# A minibinder against a DUF4878 domain-containing protein from Desulfobulbaceae

Target sequence: MKAARLLLPAVLAGLCLHGAATVQAVALDPGQEQFFSQFRTAISGEDARRLIDLTHPQARECTRDDEQEAYYGLIMQGLVQMLGRQQIIKEISSRKIEVQDMQQSSEAAAQASMKWPIQPEEQLIVRYEKDGAETTATLYIAREQDQWKWIHLCYQ

Starting binder: MTATERIKEFQKLAKEDPEIGEVVQQIGQKFMERGLSLERVAEILTRAAKSPNPPEKAAELLR

Here is the predicted structure of the unmutated complex.
Amino acid sequence: MKAARLLLPAVLAGLCLHGAATVQAVALDPGQEQFFSQFRTAISGEDARRLIDLTHPQARECTRDDEQEAYYGLIMQGLVQMLGRQQIIKEISSRKIEVQDMQQSSEAAAQASMKWPIQPEEQLIVRYEKDGAETTATLYIAREQDQWKWIHLCYQ
Amino acid sequence: MTATERIKEFQKLAKEDPEIGEVVQQIGQKFMERGLSLERVAEILTRAAKSPNPPEKAAELLR
């Protein structure tokens, strides 16, 4: 009985399988939940040093040591506007990144003189409310020694 | 003066000048959306601060 129902949804999902290269978003695992909680805490406190600690080392290396205060200070201003205390987070989920997902993104980044400093492993998809409207933000993450870290584009 | 030094000065000014504060916030959001070089950021801050309406000028430069 379940198999027959699955075949019908699988026929519809088979029609949806035209997007088989598209991985569905899922609930965060405990490590991702810990990362996002720490990330949000850094934003709420406007704590740029904590944000730096949550940033993948290869992304941090795109910035000289004497530039980090200005660089992450600017990033913090943007993050506060997107994910600060006043924002109502509606949903957060994760999606595994496939090769096809990054091919187009890397080409677009290069056209803007930007690059991914390391291949992201997953994206966190954050649905939130801003000014009465729902919108989405994406955080790209990869592990460093079994801890999830944030990745941002780097200017070339 | 380096771009970084210039940016730091504007960030200090933003604490006292609401219009510069708004320019910094606009830049931060665009920086997150598509990345900007520190040199471009310094240029936008400098040009916006010289304008009669810094937030409007910054929005124009960030389009």
């Amino acid at each position: 009985m379940k198999a027959a129902r699955l075949l019908l949804p699988a026929v519809l999902a088979g029609l949806c399988l035209h997007g088989a290269a598209t991985v569905q978003a899922v609930a965060l695992d405990p490590g991702q939940e810990q990362f996002f909680s720490q990330f949000r805490t850094a934003i709420s406190g406007e704590d740029a040093r904590r944000l730096i600690d949550l940033t993948h080392p290869q992304a941090r290396e795109c910035t000289r040591d004497d530039e980090q205060e200005a660089y992450y200070g600017l990033i913090m201003q943007g993050l506060v506007q997107m994910l600060g205390r006043q924002q109502i987070i509606k949903e957060i989920s994760s999606r595994k990144i496939e090769v096809q997902d990054m091919q187009q993104s890397s080409e677009a980044a290069a056209q803007a003189s930007m690059k991914w400093p390391i291949q992201p492993e997953e994206q966190l998809i954050v649905r939130y409310e801003k000014d009465g409207a729902e919108t989405t933000a994406t955080l790209y993450i990869a592990r460093e020694q079994d801890q999830w870290k944030w990745i941002h584009l780097c200017y070339q | 003066m380096t771009a970084t030094e210039r940016i730091k000065e504007f960030q200090k000014l933003a604490k006292e000048d609401p219009e510069i504060g708004e320019v910094v916030q606009q830049i931060g959001q665009k920086f997150m959306e598509r990345g900007l070089s520190l040199e471009r950021v310094a240029e936008i801050l400098t040009r916006a601060a010289k304008s009669p309406n810094p937030p409007e000028k910054a929005a124009e430069l960030l389009r």

All structures and all changes in binding described here were predicted by computation, and none was checked by experiment.

## The binder's second and third helices

Trial 1 changed the binder's V to F at position 41, in helix 3, where valine rested against the target's L74. By the score, the variant was inferior to the reference, meaning the best design so far, here the starting binder. F41 reached the target's Y71 as well as L74, but binder F31 lost L74 and binder K8 lost its salt bridge to target E69. The larger ring may have crowded its neighbors.

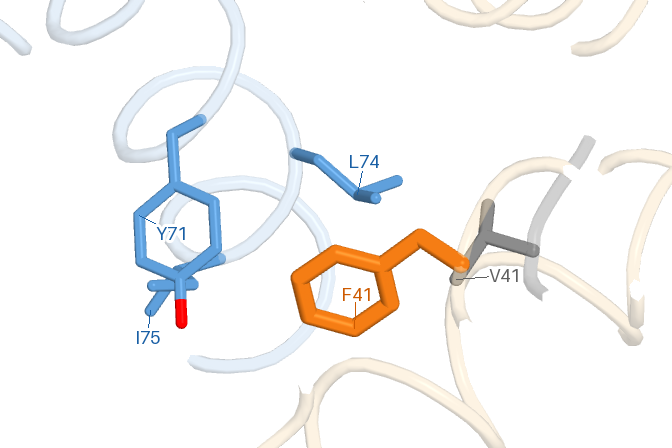
V to F at position 41 beside target Y71, L74 and I75, with the old side chain gray, the new one orange and target residues blue. Dashes in these pictures mark polar contacts in a single prediction; the text follows the consensus of the predictions, so the two can differ.

Trial 2 made two substitutions in helix 2, G to M at position 28 and M to E at position 32. The glycine had grazed target L74, Q77 and G78, while the methionine lay against target I75, G78, L79 and W150. The pair was far inferior by the score, and no reliable pose emerged. Added bulk at a close approach or a charge on a nonpolar patch could each have been responsible.

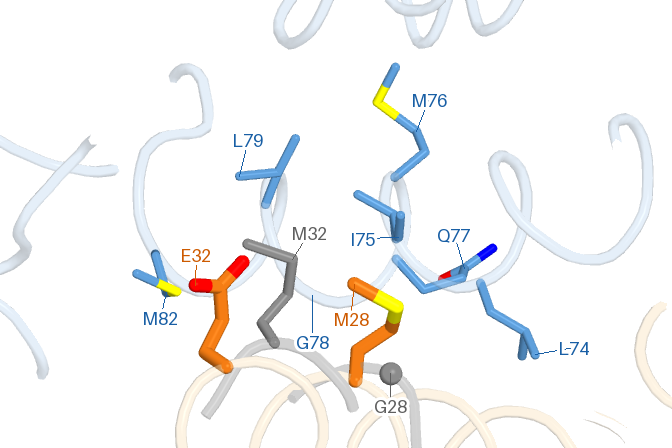
G to M at position 28 and M to E at position 32, overlaid on the earlier pose, with target L74 through L79 and M82.

Trial 3 combined Q to Y at position 29, which had only brushed target G78 and K130, with M to K at position 32, on the same nonpolar patch. The score rated this variant inferior. Y29 met target Q81, while K32 lay against target M82 in place of the methionine's partners. Lysine's charge may have suited that patch poorly, although the tyrosine's share was unknown.

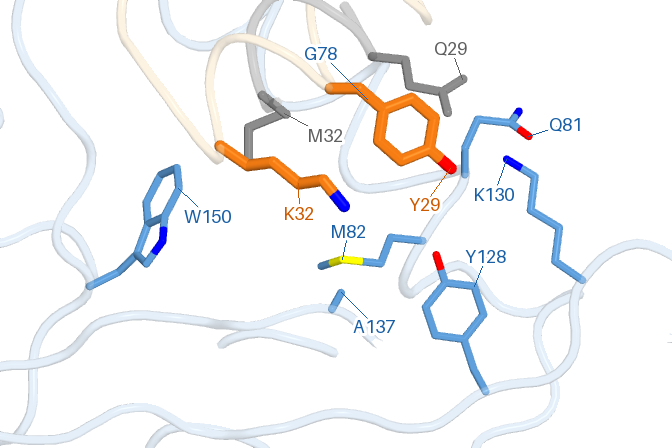
Q to Y at position 29 and M to K at position 32, with target residues including G78, Q81, M82 and W150.

Trial 4 substituted L to N at position 38, in helix 3, where leucine leaned on target E67. The result was inferior by the score, with a pose too uncertain to interpret. Glutamate has a nonpolar stretch behind its charged tip, and a short, polar asparagine would probably cover it less well.

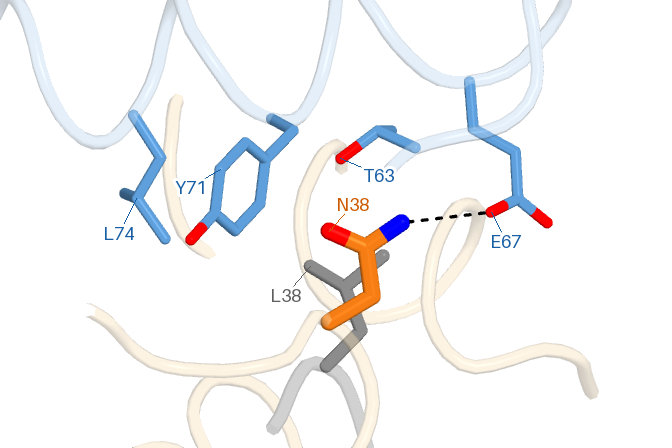
L to N at position 38, with target T63, E67, Y71 and L74.

Trial 5 changed F to M at position 31, in helix 2, where the ring sat against target Y71, L74 and I75. This design was far superior by the score and became the reference. M31 kept the same partners, and binder helix 1 gained a hold on target A70 through K8 packing and a hydrogen bond from Q11 to its backbone. Binder V41 lost target L74. Flexible methionine probably fitted the patch better than a rigid ring, letting the helices settle.

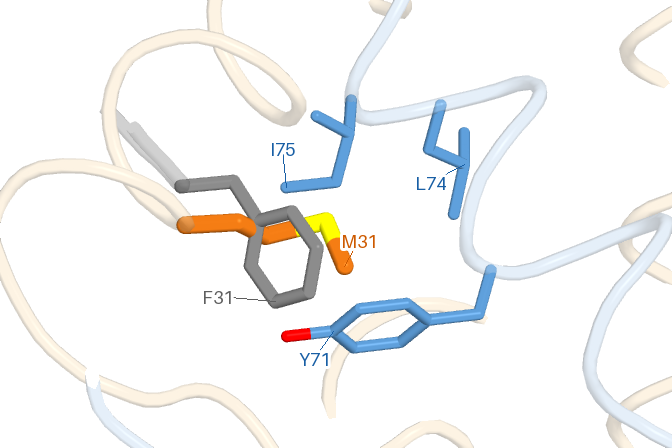
F to M at position 31, with target Y71, L74 and I75.

Trial 6, now with M31 in place, changed G to S at position 28, which lightly touched target L74, I75 and G78. The score judged it far inferior. Serine hydrogen-bonded to the backbone of those same residues, but binder K8 and Q11 both lost target A70. Even a small side chain seemed to disturb the close approach of the helices, at a cost the hydrogen bonds did not repay.

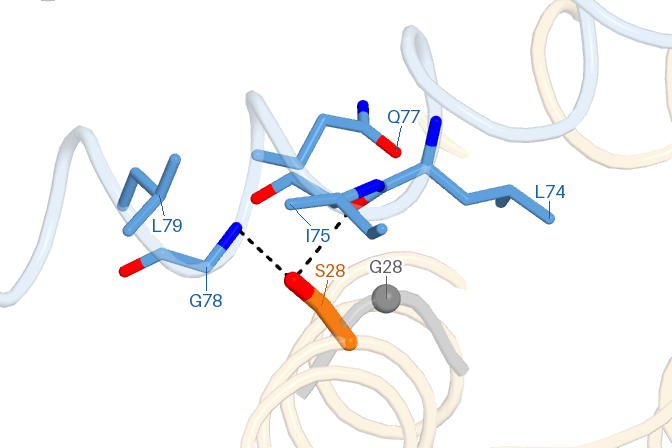
G to S at position 28, with target L74, I75, Q77, G78 and L79.

Trial 7 tried L to V at position 38, against target E67. It proved inferior by the score. Valine still touched E67, but binder E39 came close to that like-charged residue, and binder M32 lost target G78. Together with the asparagine result, this suggested that the site needed leucine's length as well as its nonpolar character.

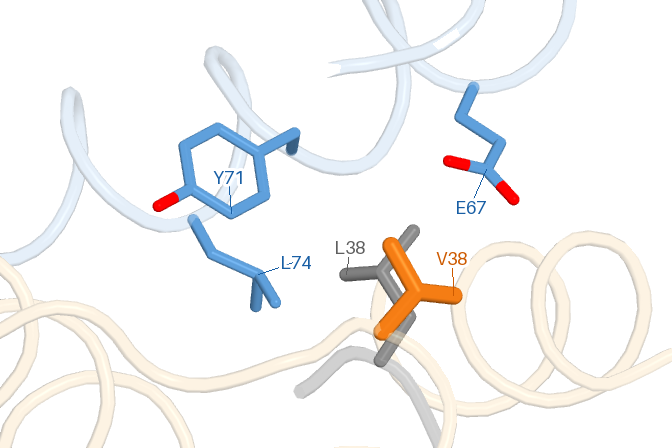
L to V at position 38, with target E67, Y71 and L74.

## The binder's first helix

Trial 8 paired I to F at position 7, in helix 1, with I to T at position 27, in helix 2. The first isoleucine pressed on target L74, and the second just reached it. By the score, the variant was far inferior. F7 added target A70 and T27 stayed marginal, while binder K8 and Q11 lost A70. The ring may have displaced them, or threonine may have weakened the binder's own core.

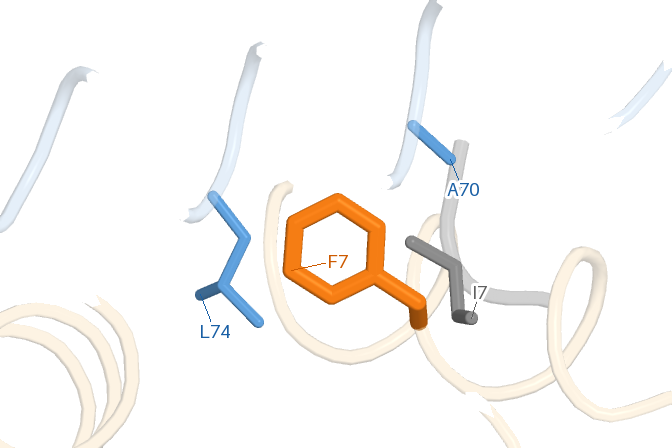
I to F at position 7, with target A70 and L74.

Trial 9 introduced K to L at position 8 and Q to L at position 11. The lysine had lain against target E69 and A70, forming a salt bridge with E69, and the glutamine had hydrogen-bonded to the A70 backbone. The pair was superior by the score and joined M31 in the new reference. L8 kept the packing on E69 and A70, L11 covered target G73, and binder V24 gained target L74. Nonpolar packing apparently outweighed the lost polar bonds, which must compete with water, though neither substitution was tested alone.

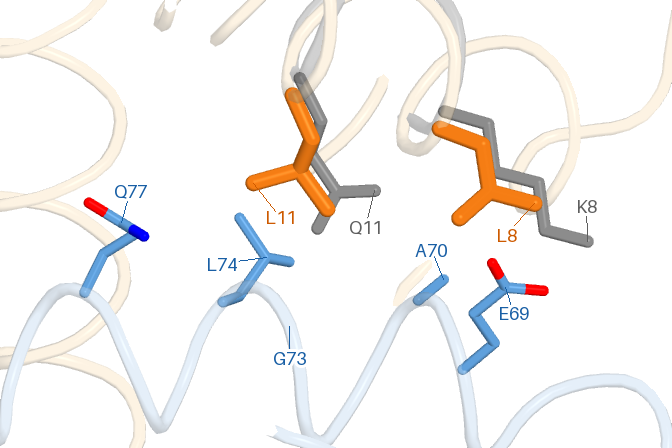
K to L at position 8 and Q to L at position 11, with target E69, A70, G73, L74 and Q77.

## The end of helix 2 and the adjoining loop

Trial 10 changed E to V at position 33 and L to G at position 36, which had only skimmed target A112 and Y155, respectively. The score placed the variant below the reference, as inferior. V33 made no lasting contact and G36 still skimmed Y155, but binder G35 lost its backbone hydrogen bond to target A112, and binder V24 lost target L74. Either substitution might have reshaped the loop, since valine is a weak helix former and glycine adds flexibility.

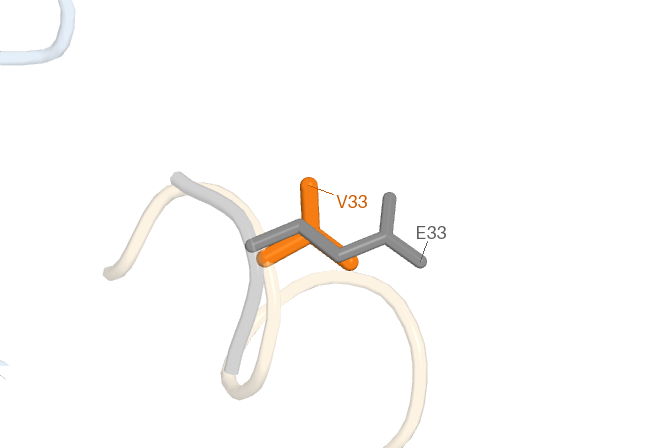
E to V at position 33, with no target residue near enough to show.

Trial 11 substituted G to E at position 35, the loop residue whose backbone bonded to that of target A112. This was inferior by the score. E35 had no persistent target contact, and along helix 2 binder V24 lost target L74 and binder Q25 lost target Q77, despite gains elsewhere. Glycine can adopt backbone angles that other residues disfavor, and the turn probably relied on that freedom.

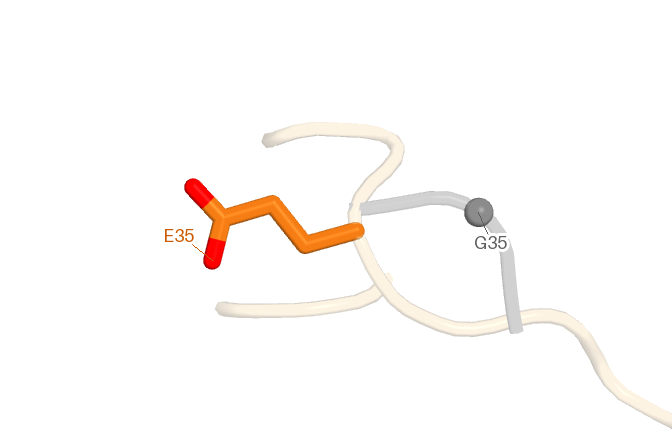
G to E at position 35, with the old binder overlaid on the new pose and no target residue near enough to show.

Trial 12 changed M to Q at position 32, which lay on target I75, G78 and L79. The score was essentially unchanged, so methionine stayed. Q32 touched those residues only lightly, along with target M114, W150 and L153. Tight packing here therefore seemed dispensable, at least with a neutral side chain of similar length. The earlier charged replacements had fared worse, but each came with a second substitution.

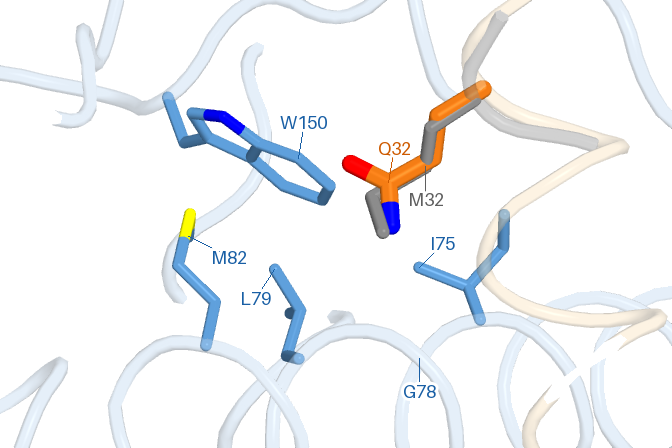
M to Q at position 32, with target I75, G78, L79, M82 and W150.

Trial 13 replaced R with S at position 34, a loop site in glancing contact with target A112 and M114. By the score it was level with the reference, which was retained. Serine kept the same faint contacts, although binder L38 lost target Y71. Arginine's length and charge apparently contributed little.

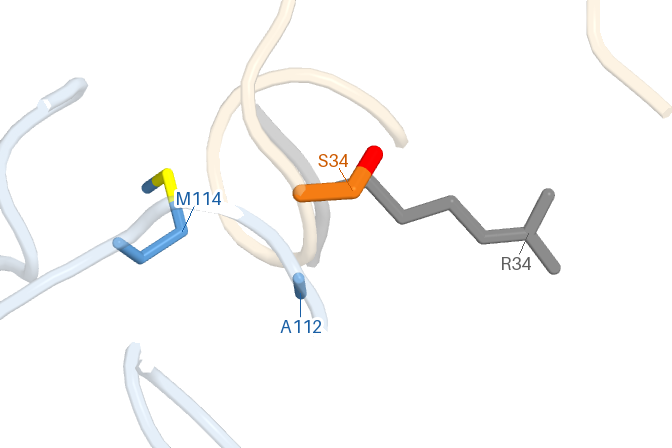
R to S at position 34, with target A112 and M114.

## The helical face around target A70 and L74

Trial 14 changed T to V at position 4, in helix 1, which brushed target D66, E67 and A70. The variant scored about the same and was not kept. Valine, similar to threonine in shape, packed against E67, but this contact at the edge of the interface seemed to matter little.

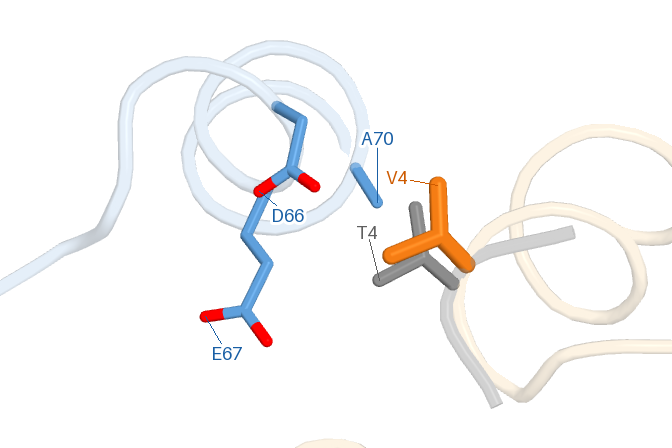
T to V at position 4, with target D66, E67 and A70.

Trial 15 combined L to R at position 11, over target G73, with S to F at position 37, in the loop against target Y155. The combination was far inferior by the score. R11 touched G73 and L74, and F37 kept Y155, yet binder V24, Q25 and G35 lost target L74, Q77 and A112, respectively. Either a charge on the nonpolar face or a ring in the loop could have unsettled the fit.

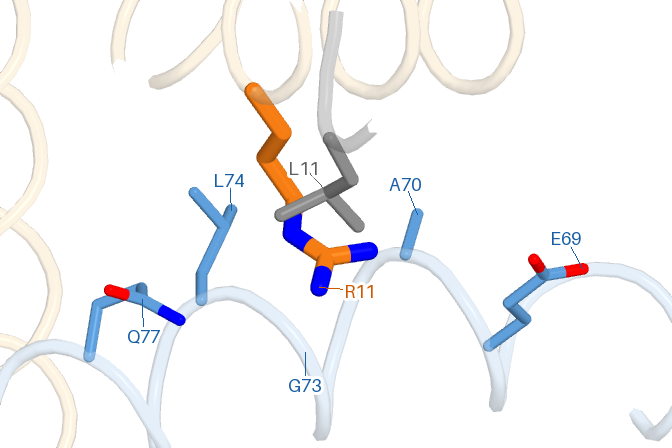
L to R at position 11, with target E69, A70, G73, L74 and Q77.

Trial 16 made the single substitution L to S at position 11, again over target G73. The score found it inferior. Serine made no stable target contact, and binder V24 lost target L74. A glycine in the target helix leaves a shallow hollow, which leucine could probably fill and serine could not.

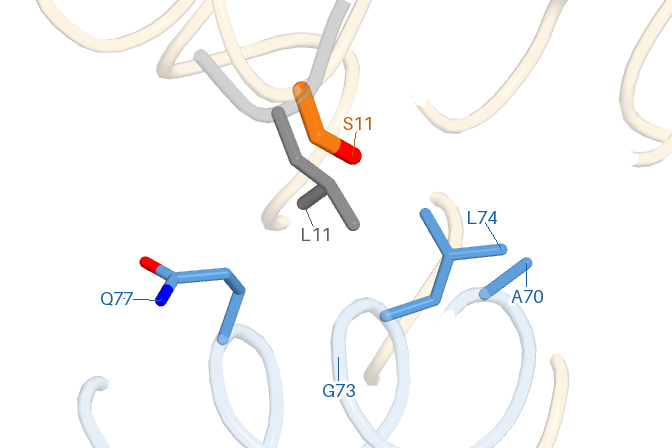
L to S at position 11, with target A70, G73, L74 and Q77.

Trial 17 paired L to F at position 11, over target G73, with E to A at position 56, a helix 4 site without lasting target contact. This variant was inferior by the score. F11 spread across target A70, G73 and L74, but binder M31 and M32 lost target I75, and binder V24 lost L74. The ring may have been too large for the hollow, although an effect of A56 on the binder's fold could not be excluded.

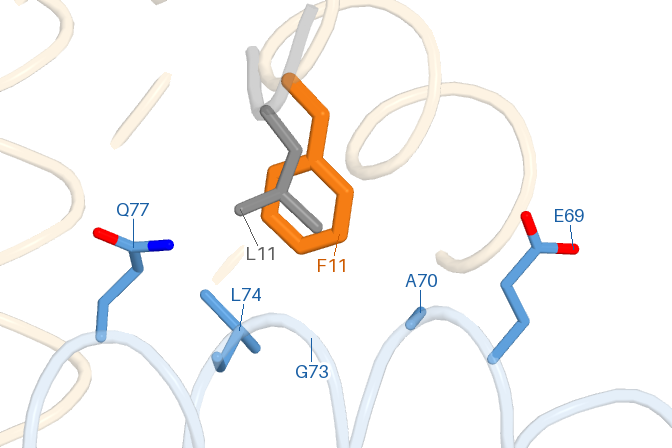
L to F at position 11, with target E69, A70, G73, L74 and Q77.

Trial 18 changed G to L at position 28, where helix 2 passed close to target L74, I75 and G78. By the score, the result was far inferior. L28 packed against target L74 and Q77, but the binder shifted, and its V24, Q25 and M31 lost target L74, Q77 and I75, respectively. As with serine, and possibly methionine, there seemed to be no room for a side chain.

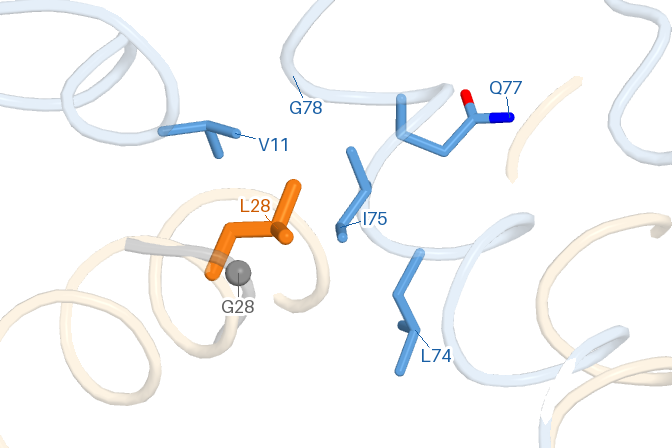
G to L at position 28, with the old binder overlaid on the new pose, beside target V11, L74, I75, Q77 and G78.

## The interface as a whole

The best design was the reference from trial 9, carrying F to M at position 31, K to L at position 8 and Q to L at position 11. It was far superior to the starting binder by the score, and its interface was predicted with confidence.

Final binder: MTATERILEFLKLAKEDPEIGEVVQQIGQKMMERGLSLERVAEILTRAAKSPNPPEKAAELLR

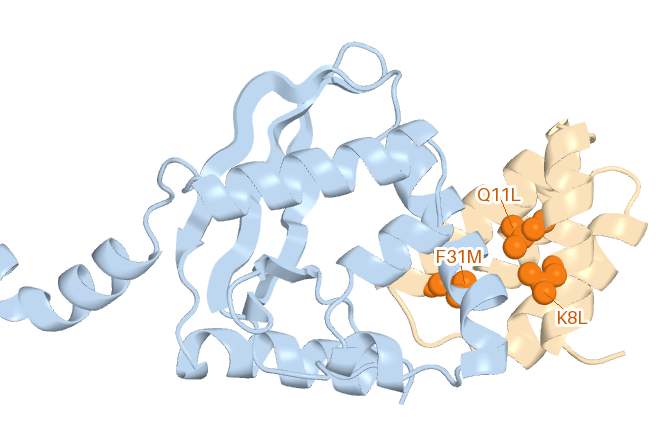
The final complex, with the target pale blue, the binder pale orange and the side chains that differ from the start as orange spheres.

The predictions favored a close, largely nonpolar fit along the target's helical face from E67 to Q81. At its center, flexible binder M31 suited target Y71, L74 and I75, with binder I7, V24 and I27 also surrounding L74. Leucines at binder positions 8 and 11 were favored as a pair over target E69, A70 and G73, and leucine at 38 was preferred against target E67 and Y71. Glycine was favored at binder position 28, apparently for close approach, and at 35, for the backbone bond to target A112. Binder positions 4, 32 and 34 tolerated valine, glutamine and serine, respectively.

The predictions argued against any side chain tried at binder position 28, glutamate at 35, shorter residues at 11 or 38, and phenylalanine at 31 or 41. Rings at 7 or 11 and charges at 11 or 32 were also suspect, though tested only alongside other substitutions. An added contact or hydrogen bond was generally not favored when it cost the fit of the surrounding helices.